Edits to a nanobody against a bacterial DUF3791 domain-containing protein

A histidine in a surface loop marks the site studied on this bacterial DUF3791 domain-containing protein. Around it lie a cysteine, a methionine and a helix bearing leucines and basic residues. The binder was a 124-residue nanobody. Every structure here was predicted, and the binding outcomes were computed from those structures rather than measured.

Target sequence: MNANPILLQKKYARVIEAFAQKAGLTLDNALDYFYHSEVYRLVREGVSDMHCMSDAYLADELMEEYQNG

Starting nanobody: QVQLQESGGGLVQPGGSLRLSCAASGRDFSRYDMGWFRQAPGKGREFVASITADGGSTDYTDSVKGRFTISRDNAKNTMYLQMNNLKPEDTATYYCARIDYRYGRTIADVEDHWGQGTQVTVSS

Folding the sequences together gives this model.
Amino acid sequence: MNANPILLQKKYARVIEAFAQKAGLTLDNALDYFYHSEVYRLVREGVSDMHCMSDAYLADELMEEYQNG
Amino acid sequence: QVQLQESGGGLVQPGGSLRLSCAASGRDFSRYDMGWFRQAPGKGREFVASITADGGSTDYTDSVKGRFTISRDNAKNTMYLQMNNLKPEDTATYYCARIDYRYGRTIADVEDHWGQGTQVTVSS
């Protein structure tokens, strides 16, 4: 059984939801931002342990990117 | 880097229980989503259970749902797997590891982040 795609989907959903709350965005807008973000790329590629970081850490990084972008 | 040590394995009869522990050293593992994995002889390593860094979400492979419970104590840098109603098919070496969320990966298995594991043997 390959569980990685389900775990990945659940991970992204938690991060996107946390980011949306922080940024005051709709879930649709937060989802769109996340999938075009540098944070998403770093998680996808495993740069600097980003692929293993907590939801809170990733949401904070995403918020930082959003505020500076 | 995270160093992990599994313990708590042993030989049990079918229907028995064991509690596995995963102790982390050298790093604050409260930053990481963690999981338990297992490997039977001659087979690949498979996902068993996961828990988020804050303990707020858990997931299990279907064959252990209702029997196994994952938990963590971040103050002690320790994760646990309570295994109840054990079956011969649960026989394996059990490992703890960080969950690898990289796209295209099947389970967490980046580099040598695995510990030595702890053997669980359920007698027939």

Residues are numbered sequentially along each chain, without an antibody numbering scheme. In the starting model, binder Y101 in CDR3 lay against target L7, L8, K11 and H51, and formed a backbone hydrogen bond with the histidine. Salt bridges joined binder D33 to target K11 and R14, binder D59 to target K10, and binder R98 to target D49. The starting design served as the first lead, and each step edited the current lead and was compared with it.

Step 1. Y32F/R105G left the modelled interaction about the same, and was not kept. In CDR1, F32 touched target C52 and M53 as the tyrosine had, suggesting that the ring sufficed for this contact. In CDR3, G105 lost the arginine's backbone hydrogen bond to target N4, while binder I107 reached target M1.

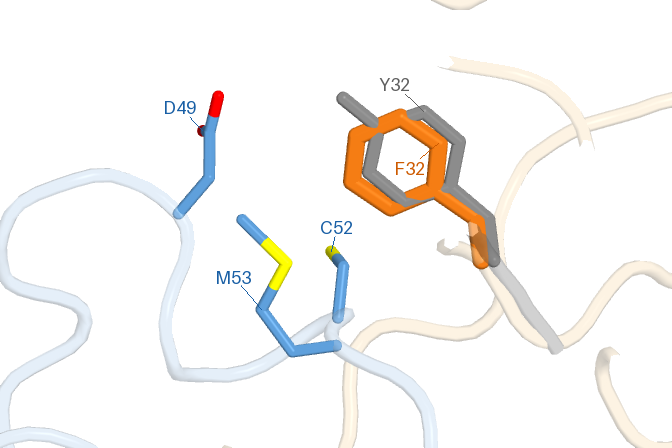
Y32F beside target D49, C52 and M53, with the old side chain in gray, the new one in orange and target residues in blue. The close-ups each come from a single predicted structure, whose polar contacts are dashed; some don't hold up in repeat predictions, and the text doesn't count them.

Step 2. Y32D made the design less likely to bind, by the model, and was discarded. The tyrosine had rested on target C52 and M53, whereas the variant could not be placed reliably. A short, charged side chain was probably a poor partner for these sulfur-containing residues.

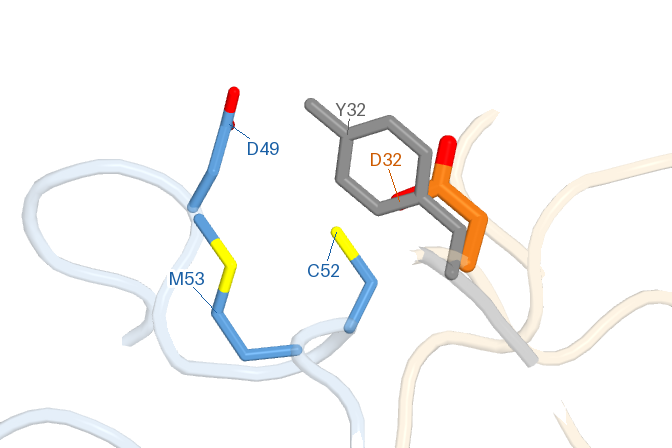
Y32D with target D49, C52 and M53.

Step 3. With Y103P, the modelled interaction became much stronger, and this design became the current lead. The CDR3 tyrosine had contacted only target R44, but proline also reached target L8. Nearby, binder D100 gained a backbone hydrogen bond with target A3, Y101 traded target L8 for A3, and R102 left target E45 and G46. The compact, rigid proline may have set the loop in a better-fitting shape.

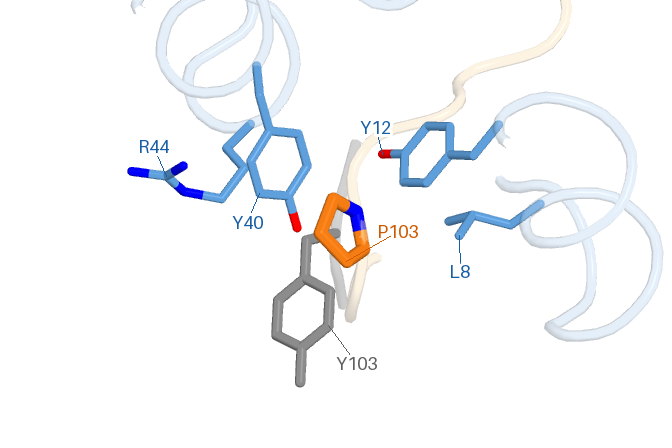
Y103P with target L8, Y12, Y40 and R44.

Step 4. A53T/I107Y weakened the modelled interaction and was dropped. T53 in CDR2 kept alanine's contact with target S54, while position 107 in CDR3 shifted from target M1 to N2. Binder R31 and Y32 both lost target M53, and binder D109 hydrogen-bonded to target H51 but approached the like-charged D49. These shifts may have been costly, though neither edit was isolated.

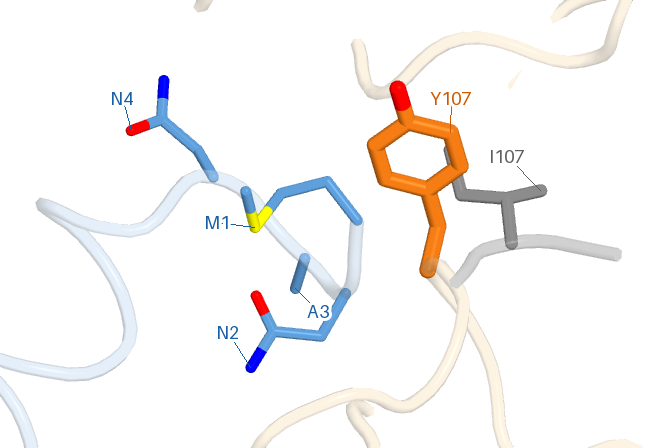
I107Y near target M1, N2, A3 and N4.

Step 5. R31Y/R102I was far less likely to bind, by the model, so the current lead stood. R31 in CDR1 had contacted target M53 and Y57 and shared a backbone hydrogen bond with S54. R102 in CDR3 had lain against target R44 and H51. The variant had no dependable placement, and the contacts could not show which edit was responsible.

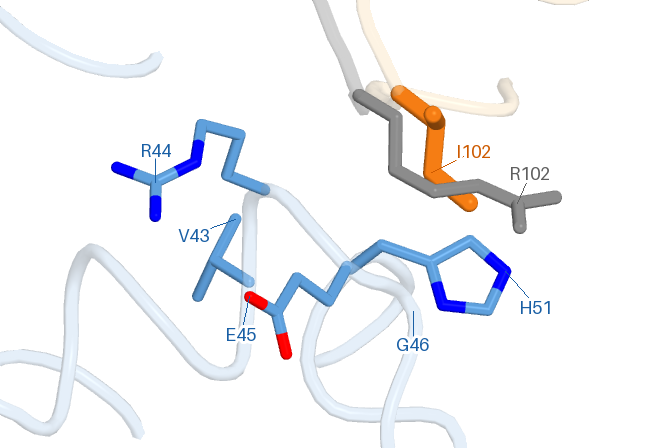
R102I with target V43, R44, E45, G46 and H51.

Step 6. R105G strengthened the modelled interaction and was carried forward. The arginine had touched target N2 and made a backbone hydrogen bond to it. Glycine held no consistent contact, but binder Y101 regained target L8. Removing the side chain may have helped the loop settle. The same edit had brought no gain in step 1, where it accompanied Y32F and the binder lacked P103.

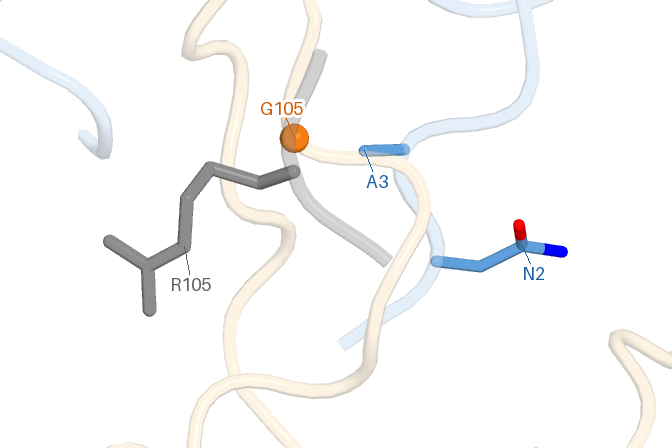
R105G near target N2 and A3.

Step 7. The model rated R31L/S57E more likely to bind, making it the current lead. L31 lost contact with target M53 but preserved the backbone hydrogen bond with S54. E57 in CDR2, like serine, only grazed target R14. Binder P103 took up contact with target L8 as Y101 released it, and G105 gained a backbone hydrogen bond to target N4. Both edits made the binder more negative, which may have suited the target's basic helix, but neither could be credited alone.

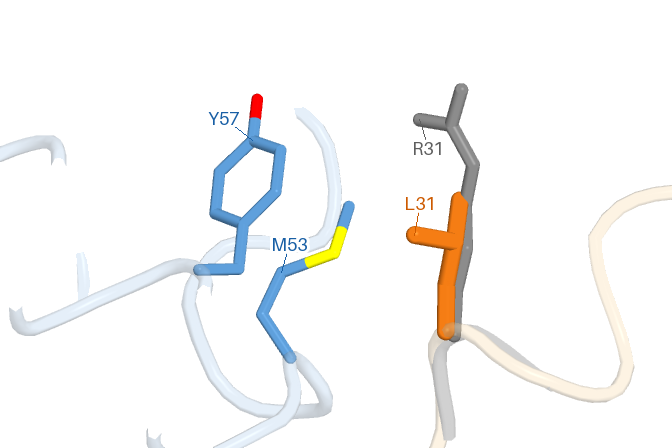
R31L beside target M53 and Y57.

Step 8. Y101W made no appreciable difference to the modelled interaction and was not adopted. Tryptophan retained the tyrosine's contacts with target K11 and H51 and its backbone hydrogen bonds to Y12 and H51, adding contacts with L7, L8 and C52. However, binder D33 lost its salt bridge with target R14, and P103 lost target L8. These losses may have offset the larger ring's coverage.

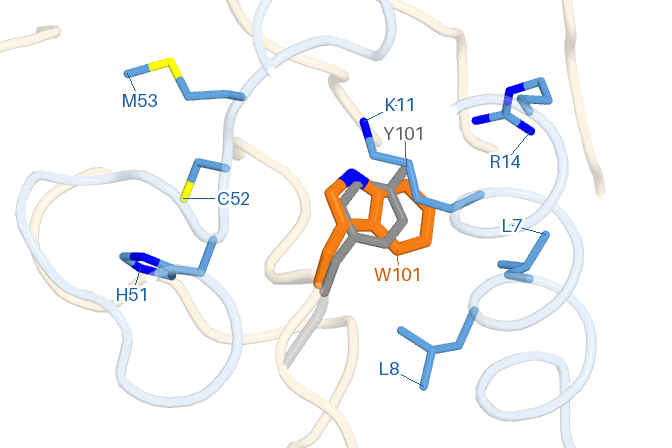
Y101W among target L7, L8, K11, R14, H51, C52 and M53.

Step 9. After I99F, the modelled interaction was weaker, and the edit was set aside. The CDR3 isoleucine had only brushed target H51 and C52, whereas phenylalanine met target L7. Binder Y101 gained target L8 but no longer rested against H51, and G105 lost its bond to target N4. The bulky ring may have nudged the loop out of position.

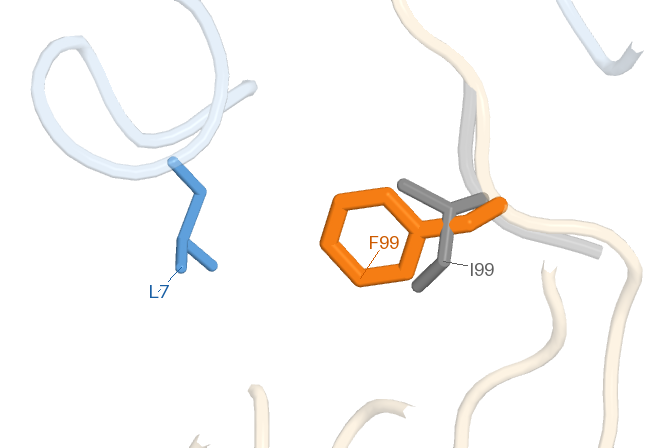
I99F beside target L7.

Step 10. P103D made binding much less likely, by the model, and was rejected. Proline had nestled against target L8, Y40 and R44. Aspartate scarcely reached L8 and R44 and formed no salt bridge with the arginine. Backbone hydrogen bonds from binder Y101 to target Y12 and from G105 to target N4 also disappeared. This spot appeared to prefer proline's nonpolar ring and fixed backbone to a complementary charge.

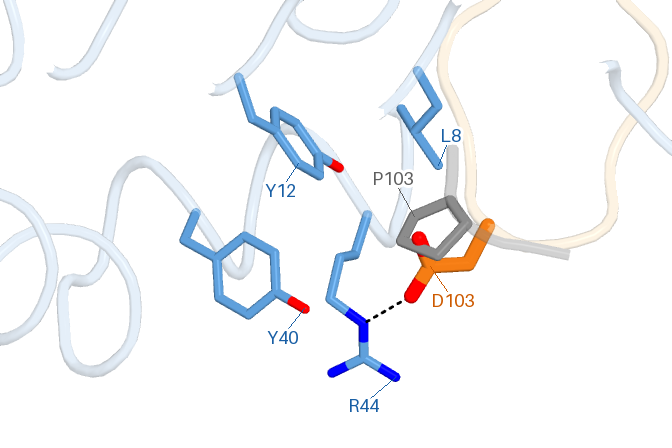
P103D with target L8, Y12, Y40 and R44.

Step 11. T52S left the predicted likelihood of binding essentially unchanged, and the current lead remained. Both CDR2 side chains were at the fringe of target R14, so threonine's methyl group probably contributed little. Binder E57 gained contact with target R14 and D109 hydrogen-bonded to target H51, while the links from P103 to target L8 and G105 to target N4 lapsed.

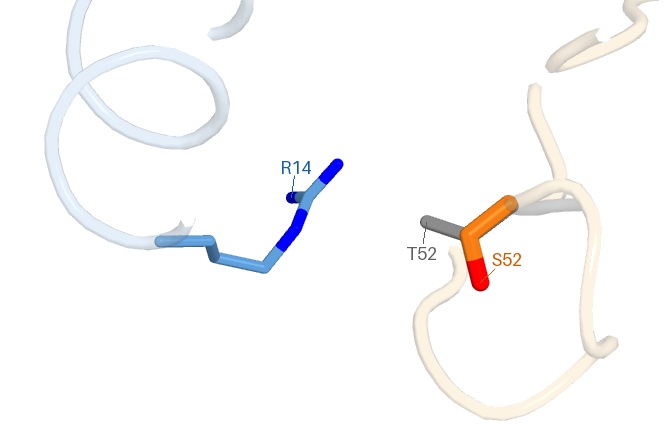
T52S near target R14.

Step 12. With Y32F alone, the modelled interaction held level, and the edit was not retained. Phenylalanine again covered target C52 and M53, although binder G105 lost its bond to target N4. Together with the aspartate result, this suggested that the ring mattered and the hydroxyl was dispensable.

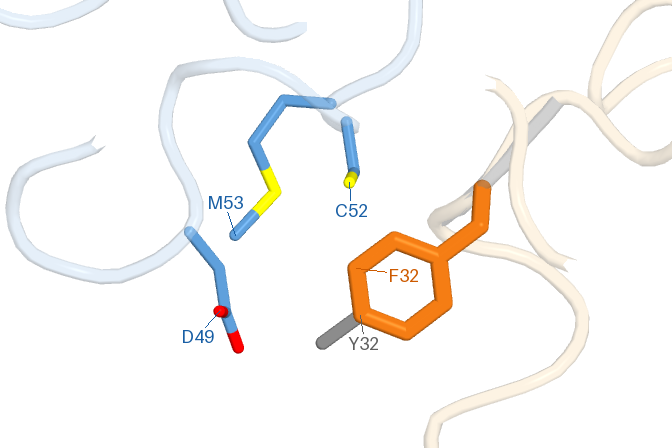
Y32F with target D49, C52 and M53.

Step 13. P103F/I107Y greatly weakened the modelled interaction and was discarded. F103 gave up proline's contacts with target L8, Y40 and R44 and merely skimmed A3. Position 107 moved from target N4 and L7 to M1, and the binder's backbone hydrogen bonds to target Y12 and N4 were lost. Each position had fared worse with an aromatic residue before, so either edit could have contributed.

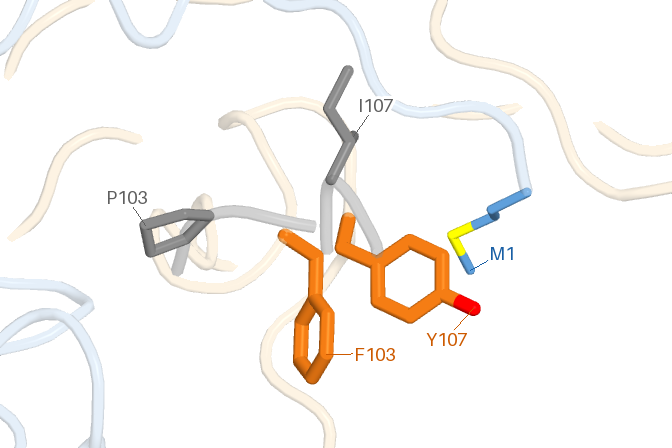
P103F/I107Y near target M1, with the old binder laid onto the new pose.

Step 14. By the model, T52Y/Y101L was far less likely to bind, and it too was dropped. T52 had been peripheral to target R14, while Y101 had contacted target K11 and H51 and made backbone hydrogen bonds to Y12 and H51. No reliable arrangement emerged for the variant. Loss of the central aromatic ring was a plausible cause, as was crowding by the new CDR2 tyrosine.

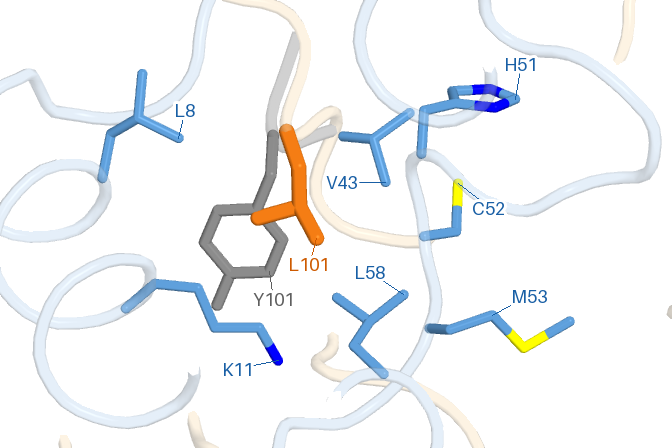
Y101L among target L8, K11, V43, H51, C52, M53 and L58.

Step 15. D59E produced a modelled interaction of similar strength and was not kept. The longer CDR2 side chain preserved the salt bridge with target K10 and the contact with L7, suggesting that either acid could serve. Binder P103 lost target L8, and G105 lost its bond to target N4.

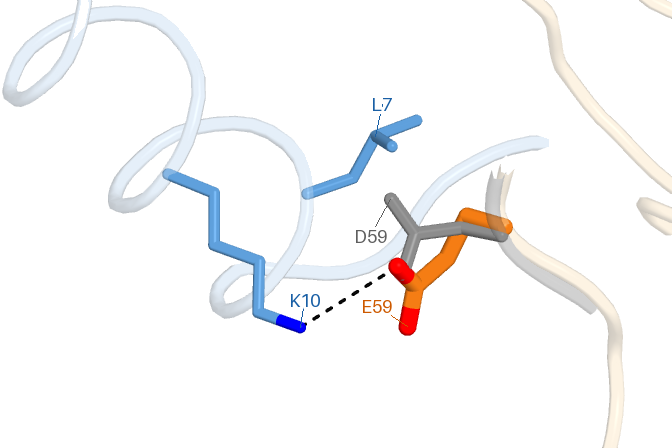
D59E with target L7 and K10.

Step 16. I99L left the design about as likely to bind, by the model, so the current lead was unchanged. Leucine, like isoleucine, only brushed target H51 and C52. Binder Y101 replaced P103 against target L8, and framework F37 reached target M1. Unlike phenylalanine, a same-sized aliphatic residue apparently left Y101 seated on target H51.

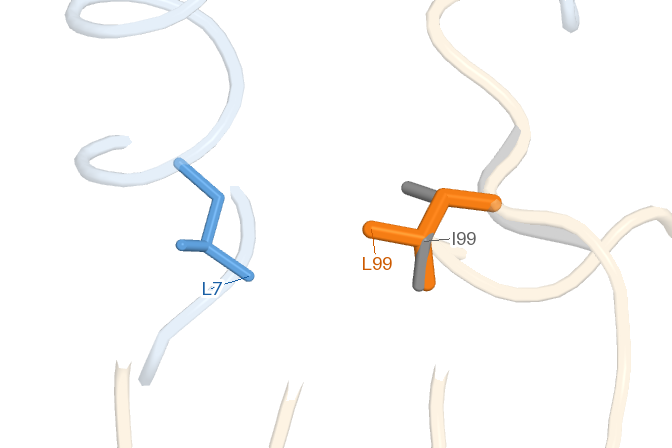
I99L near target L7.

The best design was the one from step 7, carrying R31L/S57E/Y103P/R105G. Its modelled interaction was much stronger than that of the starting nanobody, and its interface was predicted with confidence.

Final nanobody: QVQLQESGGGLVQPGGSLRLSCAASGRDFSLYDMGWFRQAPGKGREFVASITADGGETDYTDSVKGRFTISRDNAKNTMYLQMNNLKPEDTATYYCARIDYRPGGTIADVEDHWGQGTQVTVSS

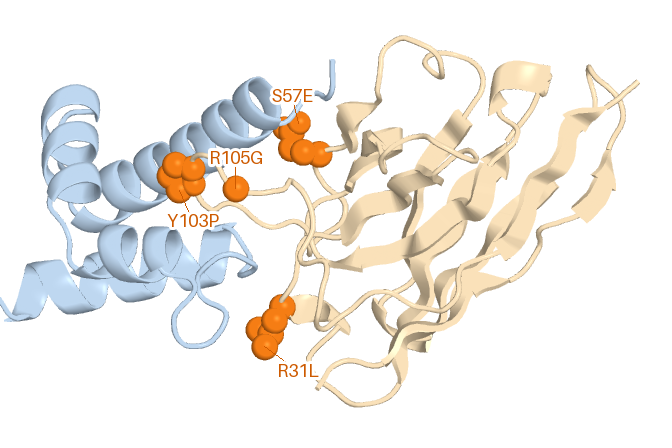
The final complex, with the target in pale blue, the binder in pale orange and side chains that differ from the start as orange spheres.

For this target, the predictions favored a CDR3 with tyrosine or tryptophan at 101 against target K11 and H51, proline at 103 against target L8, Y40 and R44, and glycine at 105. They also favored an aromatic ring at binder position 32 over target C52 and M53, and a medium-sized aliphatic residue at 99. Either acid at binder position 59 paired with target K10. L31 and E57 helped as a pair. The binder's D33 and R98 salt bridges persisted in the best design, though neither position was varied.

The predictions disfavored aspartate at binder positions 32 and 103, phenylalanine at 99, and tyrosine in place of proline at 103. R31Y/R102I, T52Y/Y101L and both pairs containing I107Y were also unfavorable, with individual effects unresolved. Overall, the models favored a CDR3 that fitted closely around target H51 and L8 over one that simply carried larger side chains.